# Editing a minibinder against an oomycete C2 domain-containing protein

The target is a C2 domain-containing protein from Oomycota.

Target sequence: MAKGKFLVRVVLFRCSDLLAADLDVVGGKSDPYVVFSIGSATKKSSVVTNSLNPQWAPPEKFEFEVADWESEFIVVHVYDYDRFSHDDLIGSAVIPLALYTGARHCELYSYPLVLPDDLSGPGAPRSDIFLQVTLTTKDGRAVEADY

Starting binder: NKKERKEAKKFLKKIFKEMVKEYFKFMKELKEKGLSKKEKKKELKKFRKALKKKKEKAQKFAKKHGKKEFAIGLAHIDNLFTLLMEMAEKEINQ

Structure prediction before any mutation:
Amino acid sequence: MAKGKFLVRVVLFRCSDLLAADLDVVGGKSDPYVVFSIGSATKKSSVVTNSLNPQWAPPEKFEFEVADWESEFIVVHVYDYDRFSHDDLIGSAVIPLALYTGARHCELYSYPLVLPDDLSGPGAPRSDIFLQVTLTTKDGRAVEADY
Amino acid sequence: NKKERKEAKKFLKKIFKEMVKEYFKFMKELKEKGLSKKEKKKELKKFRKALKKKKEKAQKFAKKHGKKEFAIGLAHIDNLFTLLMEMAEKEINQ
Repeated sequence: MAKGKFLVRVVLFRCSDLLAADLDVVGGKSDPYVVFSIGSATKKSSVVTNSLNPQWAPPEKFEFEVADWESEFIVVHVYDYDRFSHDDLIGSAVIPLALYTGARHCELYSYPLVLPDDLSGPGAPRSDIFLQVTLTTKDGRAVEADY
Repeated sequence: NKKERKEAKKFLKKIFKEMVKEYFKFMKELKEKGLSKKEKKKELKKFRKALKKKKEKAQKFAKKHGKKEFAIGLAHIDNLFTLLMEMAEKEINQ
């Protein structure tokens, strides 16, 4: 049996209520894409053009091998793609892998996004990202936490 | 600044682990005992208080160090709090 290795699958469905990078422009849109990182591994989604409520259809799957789940996180960055300059970060999340031990690995959840400093504050809208995450052993079994 | 980011990362990892541990303690109580609806709501209240203590610990850490750079980390802890409460409420209402 393989030791010290676990499998994480992230399935990206959609985001809701993203902010346009230029909040001063009413009706502004973004071209969002999502970057997932666990440790040093990084994977990117396709870009959904001209939407603040992007949907990936079909949902996009990202698989990671990890040596240890207990101290690892899924780092999520949502960017606005810009052909002519650097892409702007428009949301982020940090999700502990330990949440997916046991039988929780298949539920679609919404995860609130942290907005950049210049967008955060009282009255800021809540943006969300919708993911299914699984954490398994290499032979496909649920990872059991001993709390 | 690099040193401070590293220390914040370690602290946030610790708080994240503690919050997840509280969630599994709550889940263990729900699963291993044949609790009534009233008792499940009591356990949820205990769980919320335990998470609030962890969040306050993070807030005290940021205030003690007097730096805005911890604001992002606190936002992530707030989001984790929200996520864990949503997951716990779903379990109670099953």

All structures here are computed, and the effect of each edit is inferred from the predicted interface rather than measured.

## Step 1: F16W

Phe16, in the binder's first helix, rests against the target's Phe73, Val94 and Pro96. Tryptophan in its place is predicted to leave the stability of the complex about the same, and the edit is not kept. The larger ring still meets Phe73 and Val94 but loses Pro96, so extra bulk seems to offer little here.

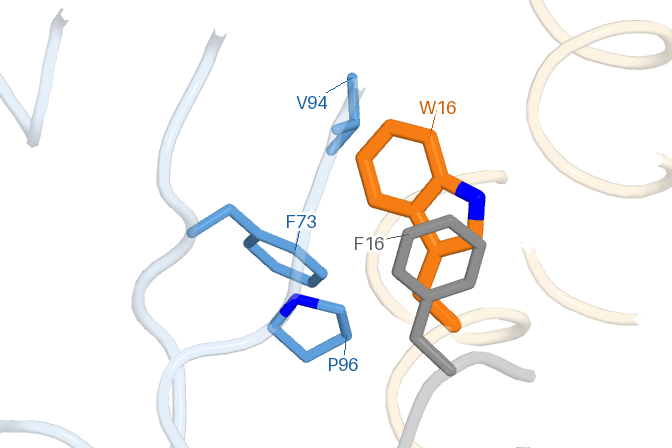
F16W beside target Phe73, Val94 and Pro96, with the old side chain in gray, the new one in orange and target residues in blue. Here and below, any dashes link polar atoms that lie close in one sampled model; the text goes by what most predictions agree on, which may be fewer bonds.

## Step 2: F24R + L80K

Binder Phe24, in helix 1, touches target Leu99 and Tyr147, while Leu80, in helix 3, lies on target Pro96. Making both positively charged is predicted to destabilize the complex greatly, so the starting design stands. Arg24 meets target Trp69 and Tyr147, and Lys80 stays on Pro96 while hydrogen bonding to the backbone of Val94. Burying a charge in this nonpolar patch may cost more than the bond repays, though the two edits cannot be separated.

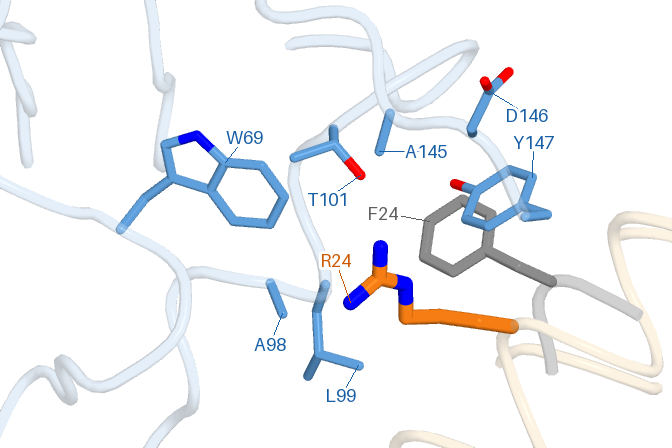
F24R with target Trp69, Ala98, Leu99 and Tyr147.

## Step 3: K13A

Lys13, in binder helix 1, leans on target Phe73. Trimming it to alanine has no clear effect on predicted stability and is not carried forward. Ala13 has no lasting contact with the target, which suggests that the lysine contributes little.

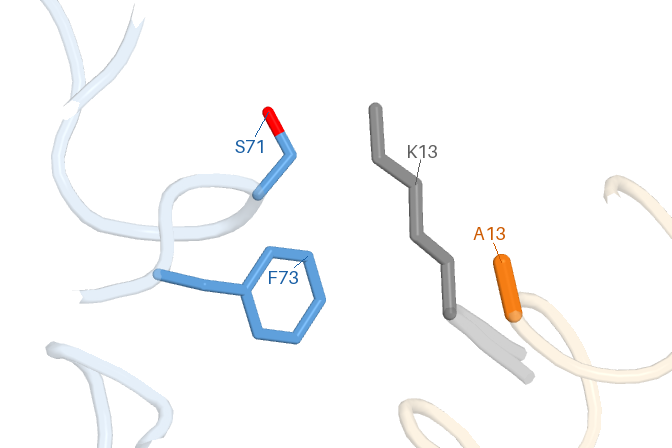
K13A near target Ser71 and Phe73.

## Step 4: K17L

One turn along the helix, binder Lys17 makes no consistent target contact. Leucine here is predicted to stabilize the complex, and this becomes the best design so far. Leu17 settles against target Ser71 and Phe73, probably extending the nonpolar cover over the aromatic ring.

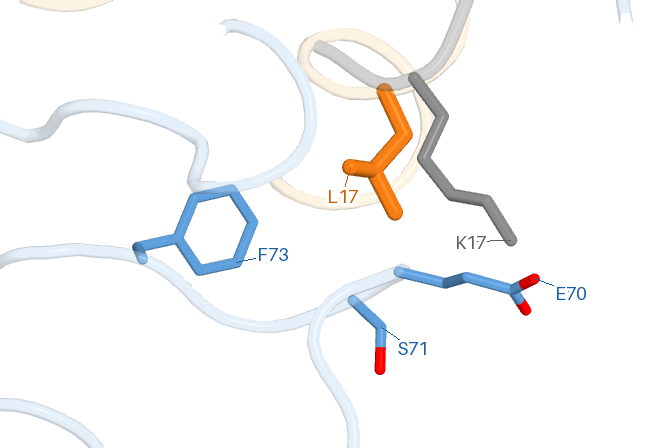
K17L with target Glu70, Ser71 and Phe73.

## Step 5: F24K

In the best design so far, binder Phe24 contacts target Ala98, Leu99 and Tyr147. A switch to lysine is predicted to stabilize the complex and is kept. Lys24 retains Tyr147 and hydrogen bonds to the backbone of Leu99 and Thr101. A flexible chain may fit the end of this short target helix better than a rigid ring, with the amine offering one way to engage it.

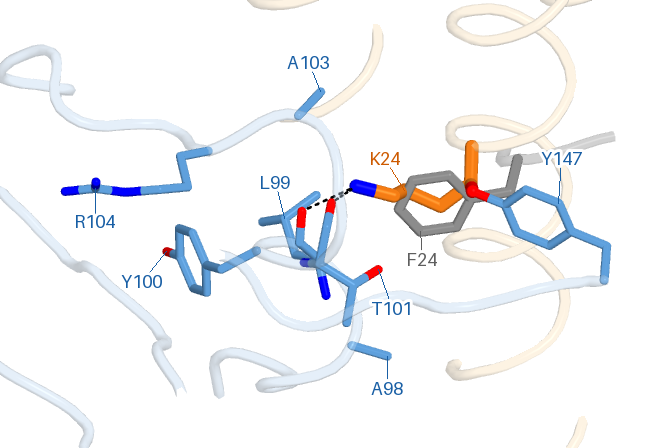
F24K with target Ala98, Leu99, Thr101 and Tyr147.

## Step 6: E86F

Glu86, in binder helix 3, forms a salt bridge with target Arg126. Replacing it with phenylalanine is predicted to destabilize the complex, so glutamate stays. The ring finds target Leu108, but the bridge is gone, as are helix 1 contacts with target Ala98, Tyr147 and the Leu99 backbone. The new packing apparently cannot make up for these losses.

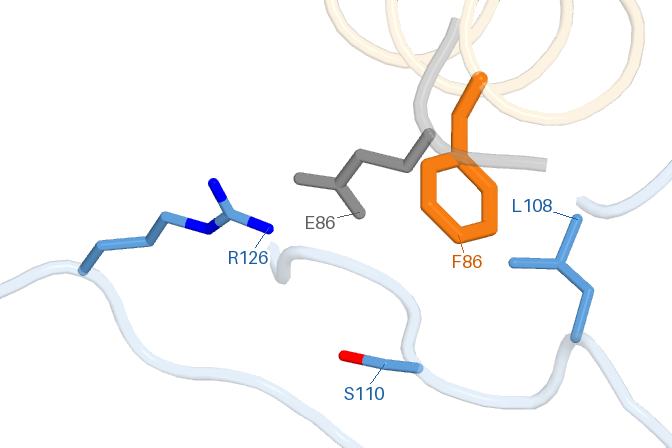
E86F with target Leu108, Ser110 and Arg126.

## Step 7: K24L

Binder Lys24, which bonds to the backbone of target Leu99 and Thr101 and touches Tyr147, becomes leucine. Predicted stability holds roughly level, and lysine is retained. Leu24 contacts target Trp69 and Ala98 in a shifted pose, where binder Lys31 pairs with target Glu144 and the bridge to Arg126 is lost. The lysine's hydrogen bonds therefore look replaceable by other contacts.

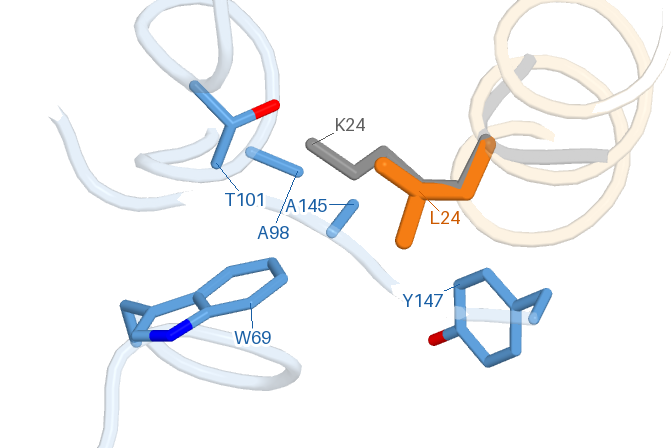
K24L near target Trp69, Ala98 and Tyr147, with the old binder overlaid on the new pose.

## Step 8: K24Y + H76I

The same Lys24 becomes tyrosine, and His76, which spans target Ser92, Ala93, Val94 and Val114 from binder helix 3, becomes isoleucine. Together they are predicted to destabilize the complex, and both are dropped. Tyr24 touches target Ala98 and Tyr147 and bonds to the Ala98 backbone. Ile76 reaches only Val94, and binder Ala75 loses Val114. Thinner coverage of the target's strands is a plausible cause, but the return of a ring at position 24 may also count.

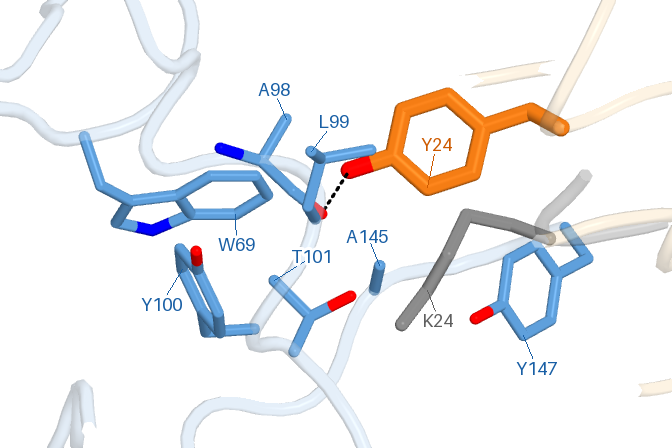
K24Y with target Ala98, Leu99, Thr101 and Tyr147.

## Step 9: K21M

Lys21, in binder helix 1, lies against the target's last residue, Tyr147. With methionine, the complex is predicted to be about as stable as before, and the edit is set aside. Met21 makes no regular target contact, so this link to the target's tail appears dispensable.

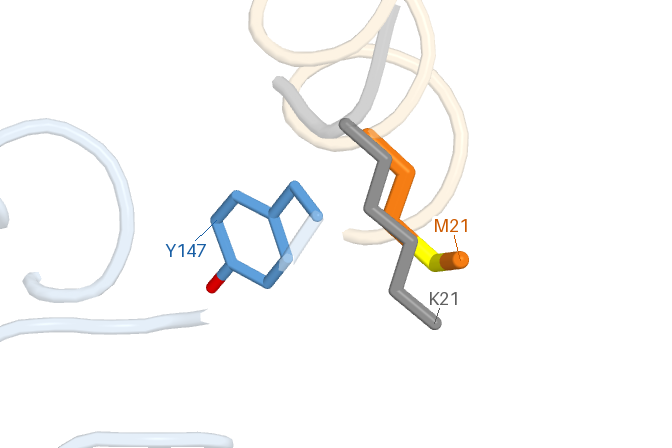
K21M near target Tyr147.

## Step 10: L17E + L80Y

Binder Leu17 covers target Ser71 and Phe73, and Leu80 sits on target Pro96. Changing them to glutamate and tyrosine yields no clear predicted difference, and neither is adopted. Glu17 only grazes target Glu70 and Ser71, Tyr80 keeps Pro96, and binder Phe16 loses Val94. A useful ring at position 80 could be offsetting poorer packing at 17, but the pair cannot establish that.

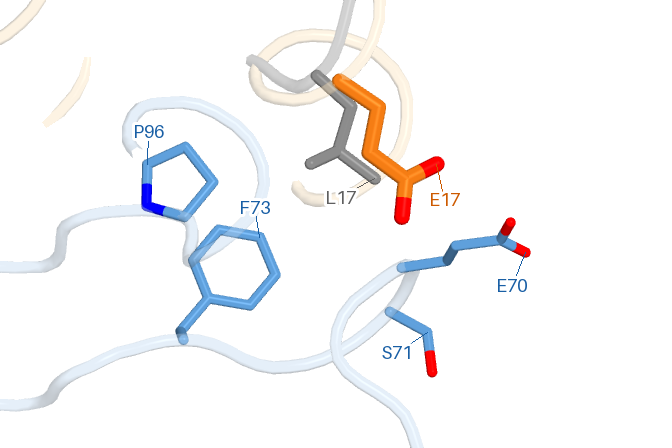
L17E with target Glu70, Ser71, Phe73 and Pro96.

## Step 11: N79Q + K90V

In binder helix 3, Asn79 touches target Pro112 and bonds to its backbone, while Lys90 forms a salt bridge with target Glu107. Glutamine and valine in their places leave predicted stability essentially unchanged and are not kept. Gln79 bonds to the backbone of target Val94 and meets Ala93, Pro112 and Val114, whereas Val90 just brushes Tyr109. Binder Lys24 also trades its backbone bonds for a bridge to target Asp146. These gains and losses may cancel.

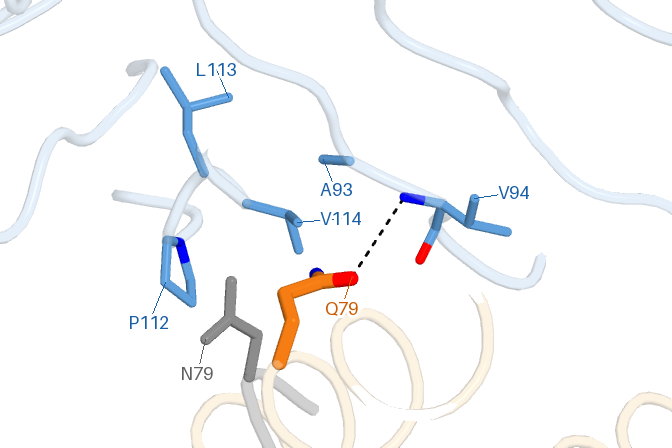
N79Q with target Ala93, Val94, Pro112 and Val114.

## Step 12: F16L

Binder Phe16, still against target Phe73, Val94 and Pro96, becomes leucine. This is predicted to stabilize the complex and joins the best design so far. Leu16 touches Phe73 and Val94, just as tryptophan did, so the contacts alone do not explain the gain. The smaller side chain may let the helix sit more comfortably.

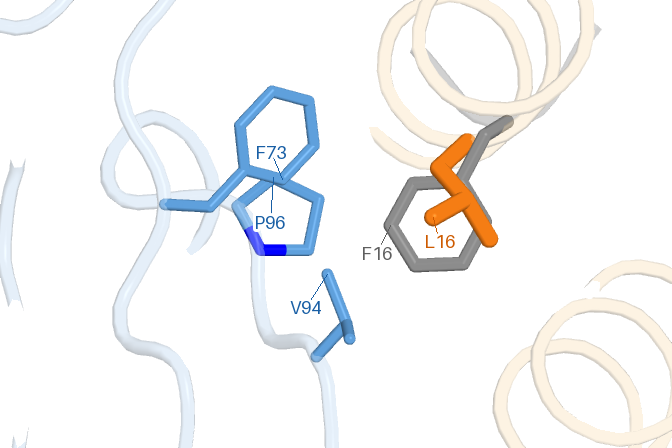
F16L with target Phe73, Val94 and Pro96.

## Step 13: K55I + L80F

Lys55, in binder helix 2, has no stable target contact, while Leu80 rests on target Pro96. The change to isoleucine and phenylalanine is predicted to stabilize the complex, and both edits are carried forward. Ile55 also makes no lasting contact, and Phe80 stays on Pro96. Farther along the binder, Met87 gains target Tyr111, Lys90 gains Tyr109 and Gln94 bonds to Glu107, although the bond to target Thr101 and the bridge to Arg104 are lost. Aromatic rings often pack well on proline, but an indirect effect of Ile55 is also possible, so neither edit gets sole credit.

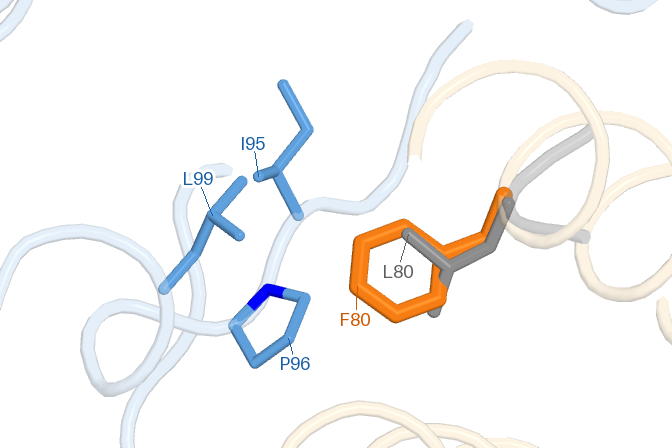
L80F with target Ile95, Pro96 and Leu99.

## Step 14: L84F

Leu84, in binder helix 3, hardly reaches target Leu99. Enlarging it to phenylalanine is predicted to destabilize the complex, and leucine remains. Phe84 does contact Leu99, and binder Phe80 and Leu83 gain target Ile95 and Tyr109. However, the newly acquired contacts of Met87 with Tyr111 and Gln94 with Glu107 disappear. The ring may nudge the end of the helix out of position.

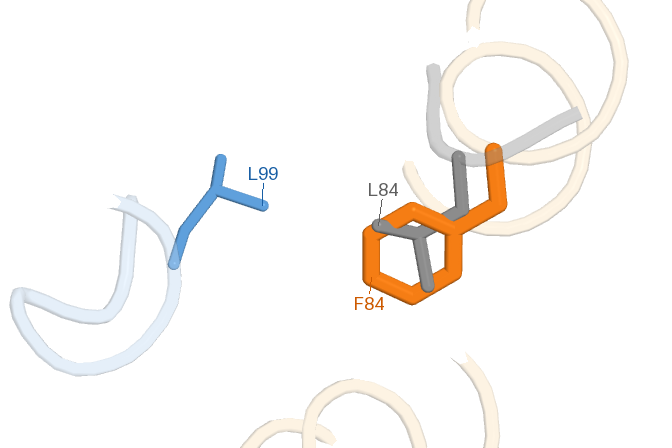
L84F beside target Leu99.

## Step 15: K13E

Binder Lys13, lying on target Phe73, becomes glutamate. Reversing the charge makes little predicted difference, and the edit is not taken up. Glu13 also touches Phe73, suggesting that the sign of the charge hardly matters here.

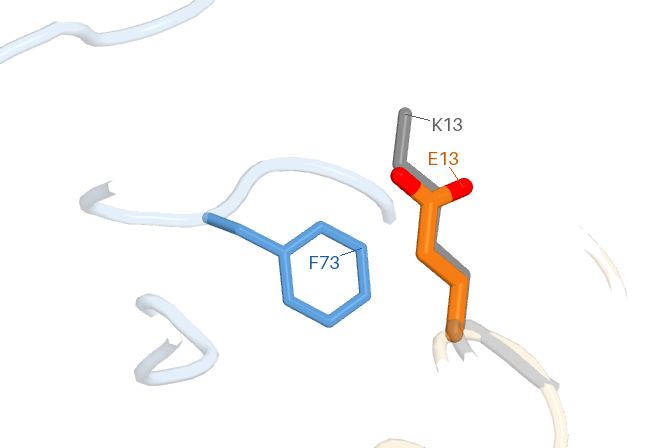
K13E beside target Phe73.

## Step 16: K13Y

The same lysine on target Phe73 is replaced by tyrosine. Predicted stability is again much the same, so Lys13 stays. Tyr13 reaches target Val94 as well as Phe73, but the position seems to tolerate very different side chains without rewarding any of those tried.

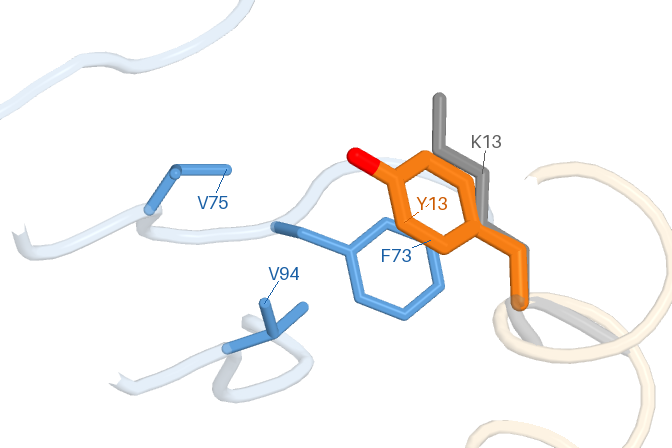
K13Y with target Phe73, Val75 and Val94.

## The final design

The best design overall is that of step 13, carrying F16L + K17L + F24K + K55I + L80F. Its interface is modelled with confidence, and its complex is predicted to be far more stable than the starting one.

Final binder: NKKERKEAKKFLKKILLEMVKEYKKFMKELKEKGLSKKEKKKELKKFRKALKKKIEKAQKFAKKHGKKEFAIGLAHIDNFFTLLMEMAEKEINQ

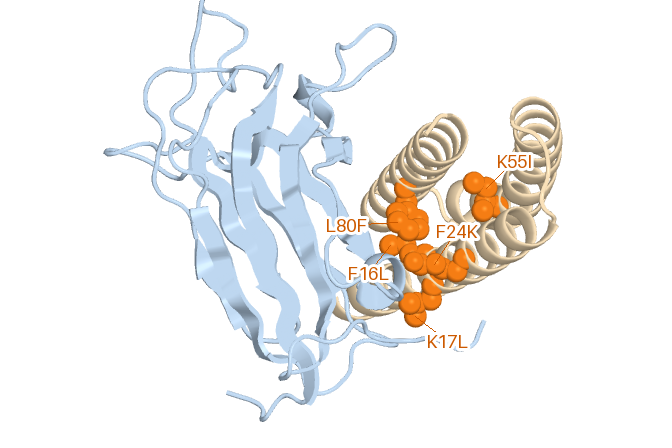
The whole final complex, with the target in pale blue, the binder in pale orange and side chains that differ from the start as orange spheres.

## What this target wants

The predictions favor a largely nonpolar face built from binder helices 1 and 3. Leucines at 16 and 17 cover target Phe73 and its neighbors, and Val20 and Phe80 meet Pro96, though phenylalanine was tried only together with Ile55. Leu83 and Met87 cover the target strand from Tyr109 to Pro112, but were never varied.

Polar side chains complete the interface. Binder position 24 favors lysine near target Leu99 and Thr101, with leucine doing about as well. Glu86 is worth keeping opposite target Arg126, and His76 probably is too for its broad strand contact. Asn79 bonds to the target backbone and Lys90 pairs with Glu107, although those two can be replaced together at little predicted cost. Binder positions 13 and 21 appear permissive.

The predictions argue against phenylalanine at 84 or 86, and prefer leucine to a ring at 16. They also disfavor K24Y + H76I and, most strongly, Arg24 combined with a lysine at 80, against the target's Pro96.